# Nanobody variants against a bacterial acylphosphatase

The target was a bacterial acylphosphatase.

Target sequence: MIMASICTMAWVYGSVQGVGFRYSTQREALQLGVTGYARNLDDGGVEVLVCGEAEQVEKLIAWLKAGGPRSARVDRVLTEPHQPTRSWDKFAILY

Starting nanobody, numbered sequentially along the chain: QVQLQESGGGLVQPGGSLRLSCAASGFTSDNYYDSWVRQAPGEGREWVSSINWDGSKKYYADSVKGRFTIARDNVKNTLYLLMDSLKSDDTAVYYCARYDELTGRLSWGQGTQVTVSS

The two are predicted to dock like this:
């Protein structure tokens, strides 16, 4: 099922771990109706998968590119299109 | 490295209008997104609107849709936020930010105060 949904992977760097970033991103994702996950990386970044209707995915990505949640300092966001290997029916916090 | 400077804030009555400007100088790659973000007393930072480098994509937070318009003038390298039907809840410091698509870097302005009060 690929006609209406897209995914984008984002890697977010700055002061983004230990500040509620993944939880805040989950709340924003729920408001926008997108799915995927947020996961802390060993290099200090956060990996964010965003899947859903293209316009809603683009809104979540635009929110990250505008600095994301108040609690974080976002210095850099890297994105790329993603081909999912599974379906995502919610926005998860992964460890 | 891009430098951003906001202007155009001020005191306005409810129902009034303002136009904010964000002048960009210095270097950015050819592809970027510009954003307005605001921070009100007692609240966290709130994303307001974004526009890509050629204006073909524009996004608005639900709280401002229909009242605010993001625009850009590429000749002047200036980003605008046209704010209509202002409410007291719009009182905040408004920041512009530029996201460089090539490098992934985010740069911020210093902010301009908007106060909506009778």
């Amino acid at each position: 099922m690929i006609m209406a949904s897209i995914c984008t992977m984002a890697w977010v760097y700055g002061s983004v771990q230990g500040v509620g970033f993944r939880y805040s991103t989950q709340r924003e994702a729920l408001q926008l109706g997108v799915t995927g996950y947020a996961r802390n990386l060993d290099d200090g970044g956060v990996e964010v998968l965003v899947c859903g209707e293209a316009e809603q995915v683009e809104k979540l990505i635009a929110w990250l590119k505008a600095g994301g949640p108040r609690s974080a300092r976002v210095d850099r966001v890297l994105t790329e299109p993603h081909q999912p290997t599974r379906s995502w029916d919610k926005f998860a916090i992964l460890y | 490295q891009v430098q951003l400077q906001e202007s155009g804030g001020g005191l306005v009555q409810p129902g009034g209008s303002l136009r904010l400007s964000c002048a960009a100088s210095g270097f950015t790659s050819d592809n970027y997104y510009d954003s307005w973000v605001r921070q009100a007393p007692g609240e966290g930072r709130e994303w307001v609107s974004s526009i890509n480098w050629d204006g073909s994509k524009k996004y608005y937070a639900d709280s401002v849709k229909g009242r605010f318009t993001i625009a850009r003038d590429n000749v002047k390298n200036t980003l605008y936020l046209l704010m209509d039907s202002l409410k007291s809840d719009d009182t905040a410091v408004y920041y512009c930010a530029r996201y460089d698509e090539l490098t992934g870097r985010l740069s911020w302005g210093q902010g301009t105060q908007v106060t909506v009060s009778s």

Every structure and binding outcome here came from computation, not from experiment.

## Step 1. Lysine in place of Tyr59

Lysine in place of Tyr59, in the binder's CDR2, was expected to reduce affinity. The tyrosine had hydrogen-bonded to Glu58 on a target helix and rested against both that residue and its neighbour Lys59. The variant could not be placed reliably on the target, so loss of the ring's packing was only a plausible cause. The starting design remained the current lead.

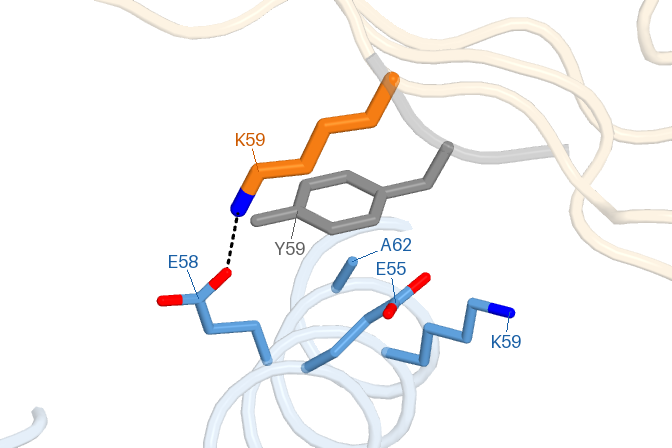
Lysine (orange) in place of the binder's Tyr59 (gray), with target residues Glu55, Glu58, Lys59 and Ala62 in blue. Dashes in these pictures mark polar contacts in a single prediction; the description keeps to bonds found in a majority of the models.

## Step 2. Aspartate in place of Gly104

In CDR3, aspartate in place of Gly104 gave a predicted loss and was dropped. The glycine had formed a main-chain hydrogen bond with the backbone of Val77, on a target strand. No dependable model of the new complex emerged, but an added side chain may have hindered the close approach of the two backbones.

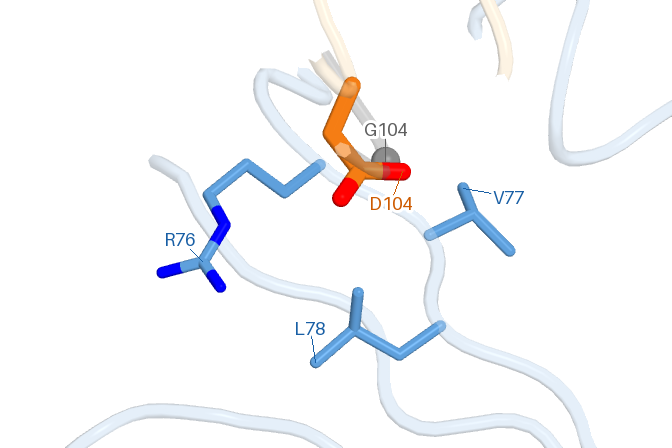
Aspartate in place of Gly104, with the target's Arg76, Val77 and Leu78.

## Step 3. Tyrosine in place of Leu106

Tyrosine in place of Leu106, also in CDR3, was predicted to be very harmful. Leucine had lain against the target's Val74 while its backbone hydrogen-bonded to that of Asp75. The variant's binding geometry was uncertain; perhaps the larger, polar-tipped ring did not fit where leucine had. Leucine was retained.

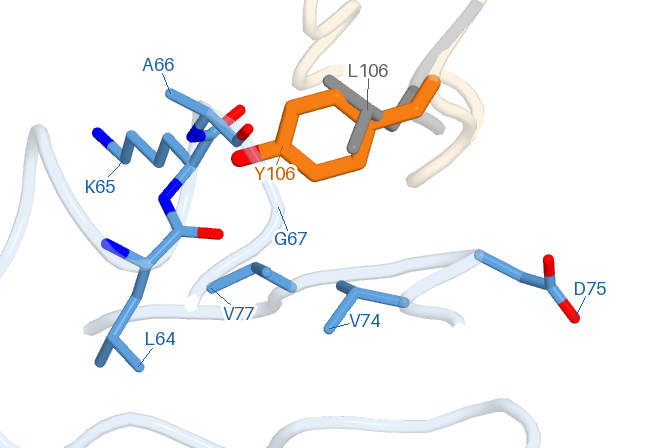
Tyrosine in place of Leu106, overlaid on the earlier design's pose, with target residues including Lys65, Ala66, Val74 and Asp75.

## Step 4. Threonine in place of Tyr99

Threonine in place of Tyr99, in CDR3, gave a large predicted gain. Tyrosine had packed against the target's Lys65 and Val77 and hydrogen-bonded to the Val77 backbone, whereas threonine only grazed these residues.

Elsewhere, the binder's Tyr33 now met target Ala62 and Lys65, and its Val37 reached target Ala66, although its Ser35 left Ala66 and its Tyr59 lost the hydrogen bond to target Glu58. Removing the bulky ring probably let the binder settle differently against the helix, suggesting that a residue can make good contacts while obstructing its neighbours. This variant became the current lead.

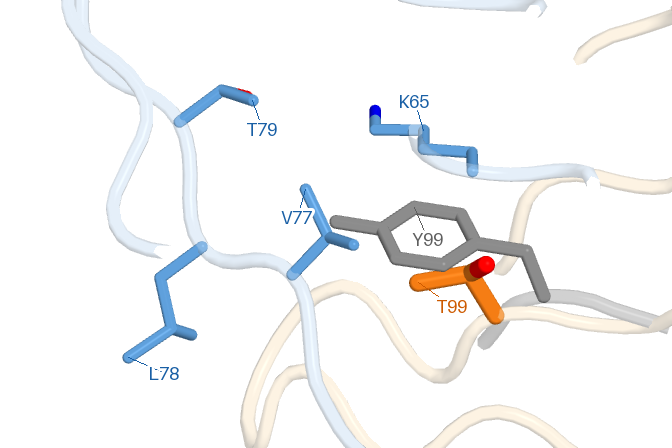
Threonine in place of Tyr99, with the target's Lys65, Val77, Leu78 and Thr79.

## Step 5. Alanine in place of Gly104

The predicted effect of alanine in place of Gly104 was negative. Alanine preserved the backbone bond to target Val77 and added packing against Val77 and Leu78. The binder's Tyr59 regained its bond to target Glu58 and its Thr99 met target Lys65, while its Arg45 lost touch with target Gly67. These mostly added contacts did not explain the result, and glycine stayed.

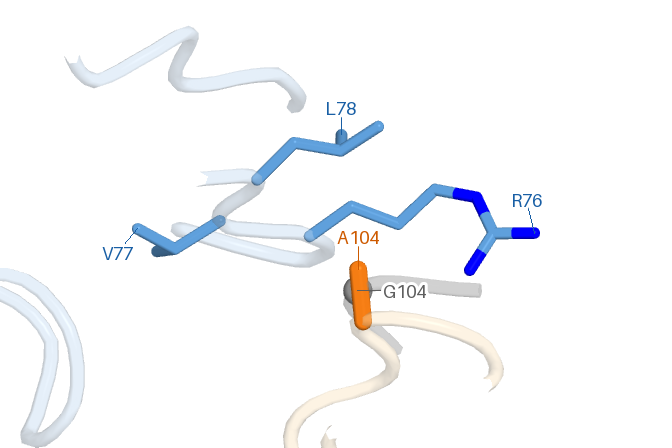
Alanine in place of Gly104, with the target's Arg76, Val77 and Leu78.

## Step 6. Isoleucine in place of Tyr33

Isoleucine in place of Tyr33, in CDR1, was expected to enhance affinity. Both side chains lay against the target's Ala62 and Lys65, so the contact differences arose elsewhere. The binder's Ser35 returned to target Ala66, and target Glu58 gained a salt bridge from binder Lys57 and a hydrogen bond from binder Tyr59. In exchange, the binder's Arg45 lost its contacts with target Gly67 and Gly68, and its Trp47 left Ala62. The more compact hydrophobic residue may have allowed CDR2 to engage the helix better. The edit was carried forward.

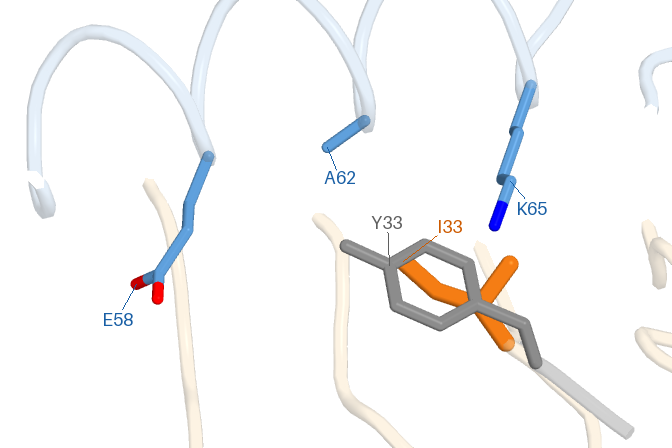
Isoleucine in place of Tyr33, with the target's Glu58, Ala62 and Lys65.

## Step 7. Tyrosine in place of Arg105

With tyrosine in place of Arg105, in CDR3, the predicted effect was positive. The binder's arginine had held a positive charge near the target's Arg76. Tyrosine instead packed against that residue, and the binder's Leu106 now did too. Relief of repulsion and a broad ring for Arg76 to lie on probably both contributed. The current lead now carried Ile33, Thr99 and Tyr105.

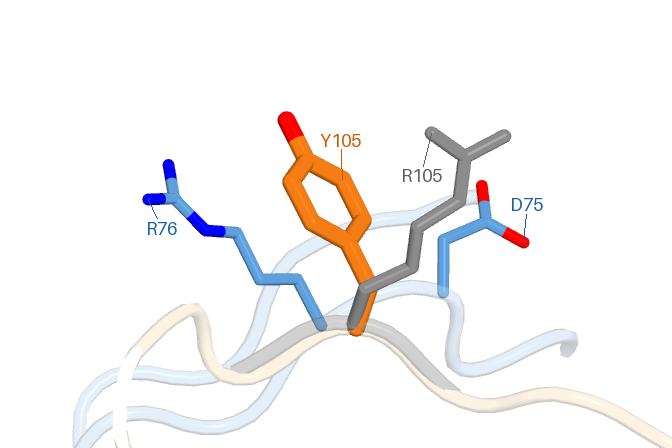
Tyrosine in place of Arg105, with the target's Asp75 and Arg76.

## Step 8. Proline in place of Leu106

Proline in place of Leu106 brought a large predicted loss and was discarded. In the current lead, leucine touched the target's Val74, Asp75 and Arg76 and shared a backbone hydrogen bond with Asp75. Proline kept only the packing against Asp75, and binder Ser35 lost target Ala66. Proline has no amide hydrogen to donate and constrains the main chain, which likely made it a poor partner for this strand.

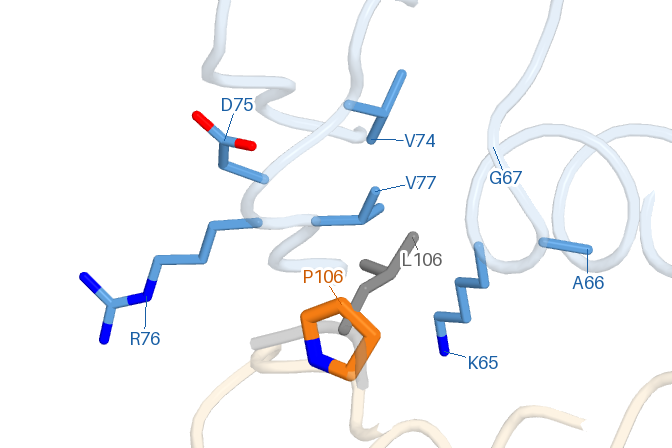
Proline in place of Leu106, with target residues including Val74, Asp75 and Arg76.

## Step 9. Asparagine in place of Leu106

Asparagine in place of Leu106 was expected to reduce affinity sharply. It retained the backbone bond and packing with target Asp75 and added hydrogen bonds to the backbones of target Lys65 and Val74, but no longer packed against Val74 or Arg76. New polar bonds apparently could not replace leucine's hydrophobic fit, perhaps because an amide must shed water to make them. The current lead was unchanged.

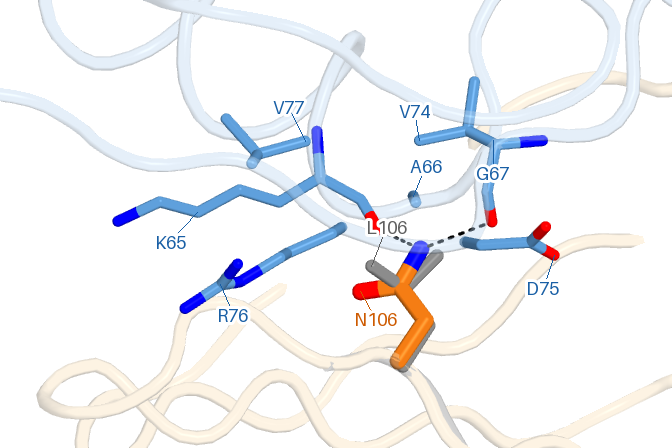
Asparagine in place of Leu106, with target residues including Lys65, Val74, Asp75 and Arg76.

## Step 10. Tyrosine in place of Gly104

Tyrosine in place of Gly104 was predicted to be strongly harmful and was not kept. Like alanine, it maintained the backbone bond to target Val77 and leaned on Val77 and Leu78, but the binder's Leu106 lost contact with target Arg76. Accommodating a side chain here may have strained the loop's fit along the strand, a ring more so than a methyl group.

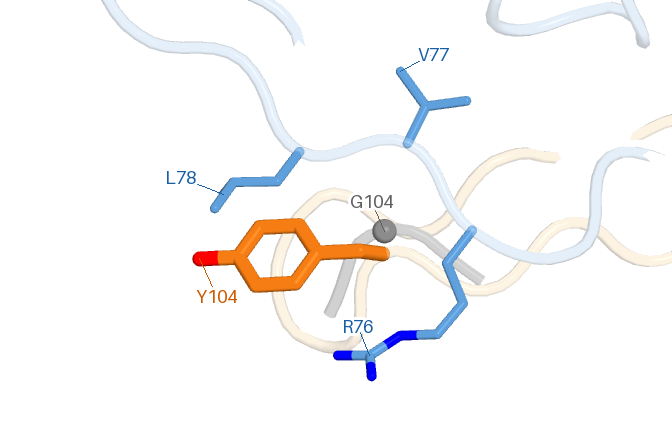
Tyrosine in place of Gly104, with the target's Arg76, Val77 and Leu78.

## Step 11. Histidine in place of Tyr105

Histidine in place of Tyr105 produced a predicted loss. Where tyrosine had rested against the target's Arg76, histidine made only marginal contact with Asp75 and Arg76, and binder Leu106 also came away from Arg76. The smaller, more polar ring seemed unable to cover the arginine as well, so tyrosine was retained.

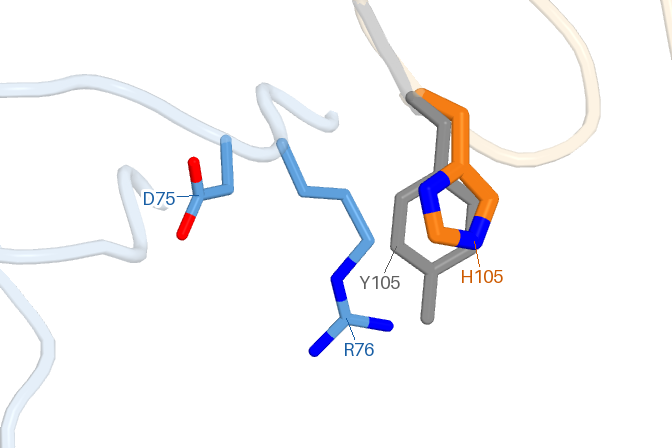
Histidine in place of Tyr105, with the target's Asp75 and Arg76.

## Step 12. Tryptophan in place of Tyr59

Tryptophan in place of Tyr59 was predicted to be harmless, with no clear benefit. It covered the same target residues, Glu58, Lys59 and Ala62, without the hydrogen bond to Glu58. The binder's Lys57 gained packing against Glu58, while its Ile33 lost target Ala62 and Lys65 and its Val37 lost target Ala66. The near tie suggested that an aromatic face mattered more here than the hydroxyl. The current lead kept tyrosine.

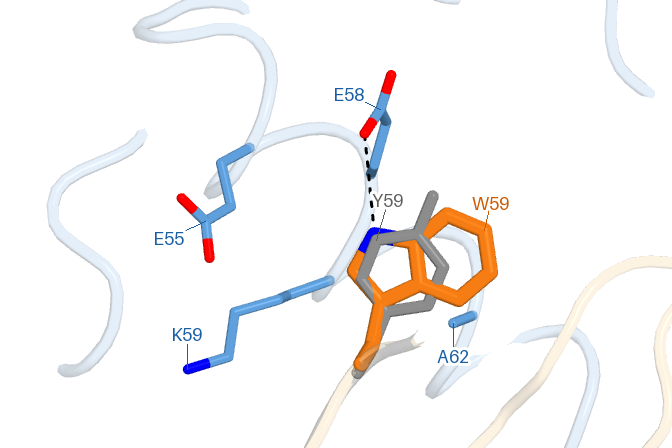
Tryptophan in place of Tyr59, with the target's Glu55, Glu58, Lys59 and Ala62.

## Step 13. Aspartate in place of Thr99

For aspartate in place of Thr99, the predicted effect was strongly negative. In the current lead, threonine sat against the target's Lys65 and hydrogen-bonded to its backbone. The variant yielded no trustworthy arrangement to inspect. Despite the nearby lysine, a carboxylate may have been costly to bury, and it could not donate a hydrogen bond as threonine could. Threonine stayed.

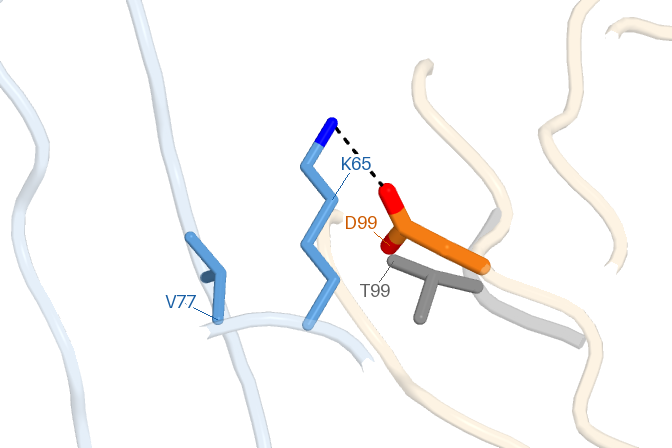
Aspartate in place of Thr99, with the target's Lys65 and Val77.

## Step 14. Asparagine in place of Tyr59

Asparagine in place of Tyr59 was expected to reduce affinity greatly and was set aside. It touched only the target's Lys59, giving up Glu58 and Ala62. Target Lys59 in turn lost packing from binder Trp47 and a hydrogen bond from the backbone of binder Tyr60, although binder Lys57 gained packing against Glu58. The short amide probably could not span this face of the helix.

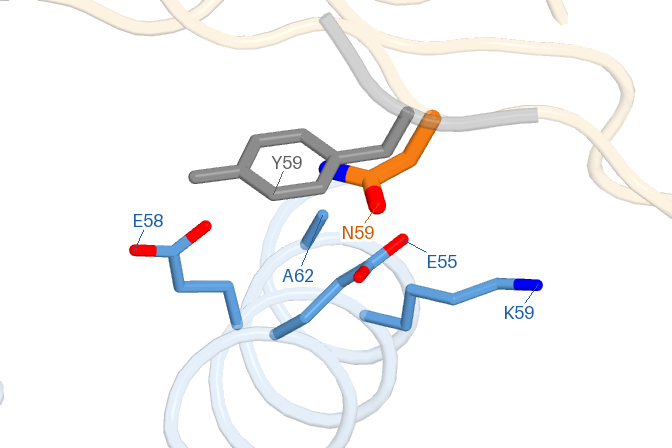
Asparagine in place of Tyr59, with the target's Glu55, Glu58, Lys59 and Ala62.

## Step 15. Glutamate in place of Thr103

Glutamate in place of Thr103, in CDR3, led to a large predicted loss. Both residues hydrogen-bonded through their backbone to the target's Arg76, and glutamate formed no salt bridge with it. Farther away, the binder's Ile33, Trp47 and Tyr60 lost contacts with target Ala62, Ala66 and Lys59, respectively. The local contacts offered no explanation, though the distant losses hinted at a shift in the binder's seating. The edit was dropped.

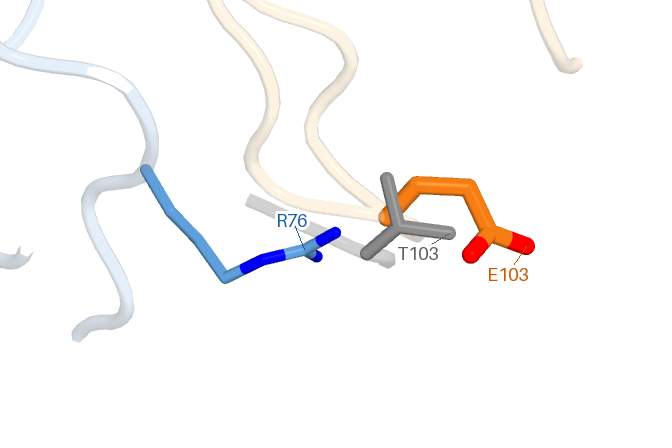
Glutamate in place of Thr103, with the target's Arg76.

## Step 16. Valine in place of Tyr59

Valine in place of Tyr59 was predicted to be very harmful. Of tyrosine's target partners it reached only Lys59, and the bond from binder Tyr60's backbone to that lysine disappeared. Hydrophobic character without the reach of a ring appeared insufficient, and the current lead stood.

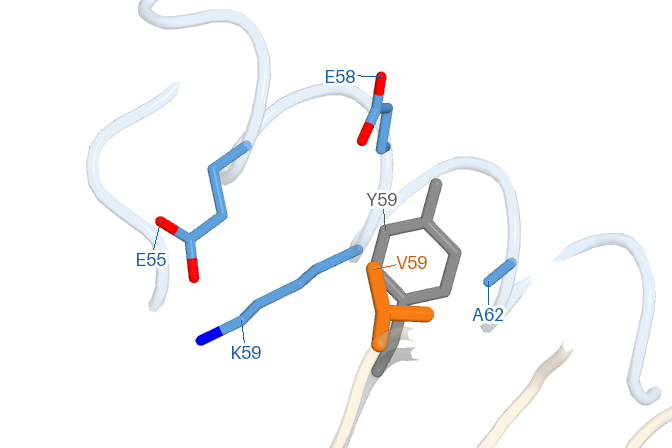
Valine in place of Tyr59, with the target's Glu55, Glu58, Lys59 and Ala62.

## Step 17. Leucine in place of Gly104

Leucine in place of Gly104 had a strongly negative predicted effect. The modelled complex was too uncertain to show whether the backbone bond to target Val77 survived. Together with aspartate, alanine and tyrosine, this result suggested a need for glycine's small size or its backbone freedom. Glycine was kept.

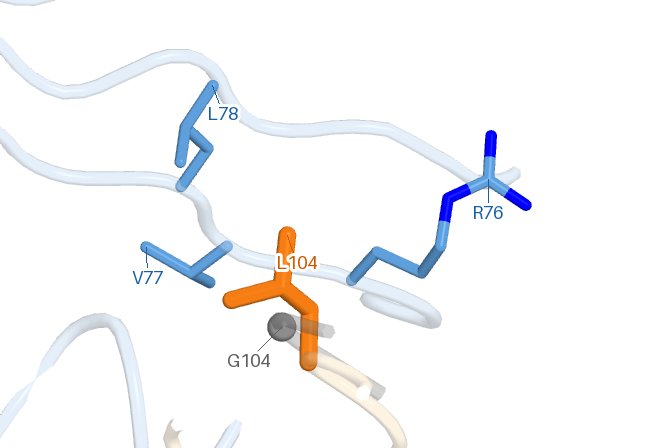
Leucine in place of Gly104, with the target's Arg76, Val77 and Leu78.

## Step 18. Arginine in place of Tyr59

Arginine in place of Tyr59 gave a large predicted loss and was not adopted. It lay against the target's Glu58 and formed a salt bridge with it, but no longer covered Lys59 or Ala62. Binder Tyr60 lost its backbone bond to target Lys59, while binder Trp108 gained contact with target Gly67. The charge pair seemingly did not compensate for broad aromatic packing.

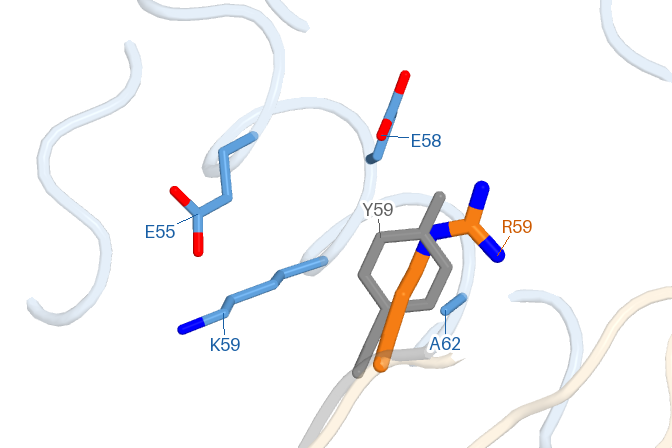
Arginine in place of Tyr59, with the target's Glu55, Glu58, Lys59 and Ala62.

## Step 19. Phenylalanine in place of Thr99

Phenylalanine in place of Thr99 was expected to reduce affinity substantially. The ring packed against the target's Lys65 and Val77 but lacked threonine's bond to the Lys65 backbone. Binder Ile33 parted from target Ala62 and Lys65, and binder Val37 from target Ala66. This nearly mirrored step 4, supporting the inference that a ring here held neighbouring residues off the helix. Threonine remained.

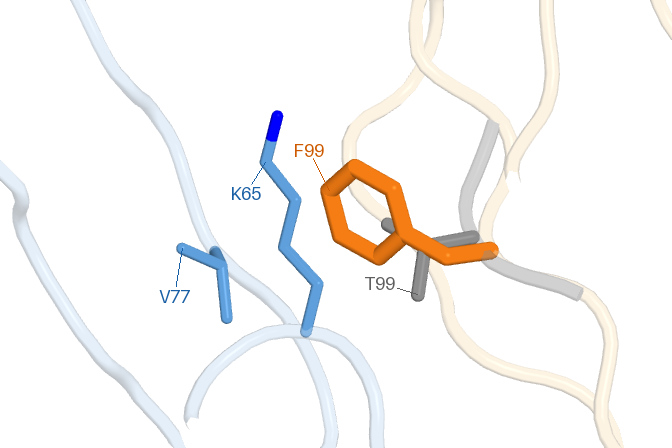
Phenylalanine in place of Thr99, with the target's Lys65 and Val77.

## What the predictions favored

The best design overall was the one from step 7, with isoleucine in place of Tyr33, threonine in place of Tyr99 and tyrosine in place of Arg105. It showed a large predicted gain over the start, and its interface was modelled with confidence.

Final sequence: QVQLQESGGGLVQPGGSLRLSCAASGFTSDNYIDSWVRQAPGEGREWVSSINWDGSKKYYADSVKGRFTIARDNVKNTLYLLMDSLKSDDTAVYYCARTDELTGYLSWGQGTQVTVSS

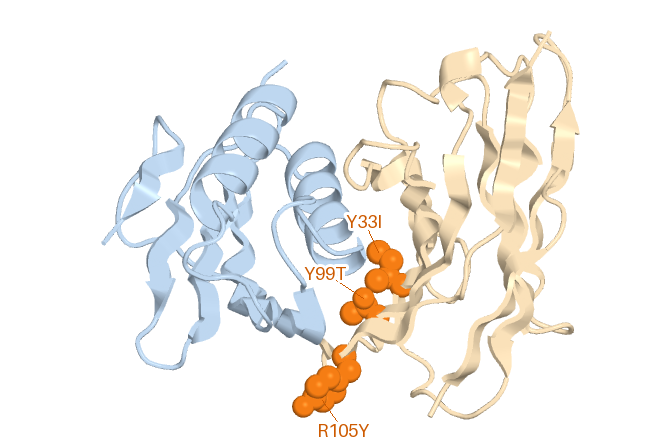
The whole final complex, with the target pale blue, the binder pale orange and the side chains that differ from the start as orange spheres.

Against the target helix, the predictions favored a large aromatic residue at binder position 59, either tyrosine or tryptophan, spanning target Glu58, Lys59 and Ala62. They preferred compact, hydrophobic isoleucine to tyrosine at position 33, and small, uncharged threonine at 99. Around these, the binder's Ser35, Val37, Trp47 and Trp108 gathered on target Ala66, while its Lys57, Asp62 and Glu101 formed salt bridges with target Glu58, Lys59 and Lys65, respectively. None of these supporting positions was varied.

Along the target strand from Val74 to Val77, the predictions favored backbone hydrogen bonds from CDR3, with threonine retained at binder position 103, glycine at 104, tyrosine at 105 against target Arg76, and hydrophobic leucine at 106.

They disfavored short or positively charged side chains at binder position 59, rings or aspartate at 99, glutamate at 103, every side chain tried at 104, arginine or histidine at 105, and proline, asparagine or tyrosine at 106. On this target, an added hydrogen bond or salt bridge was generally not predicted to repay the loss of well-fitted packing.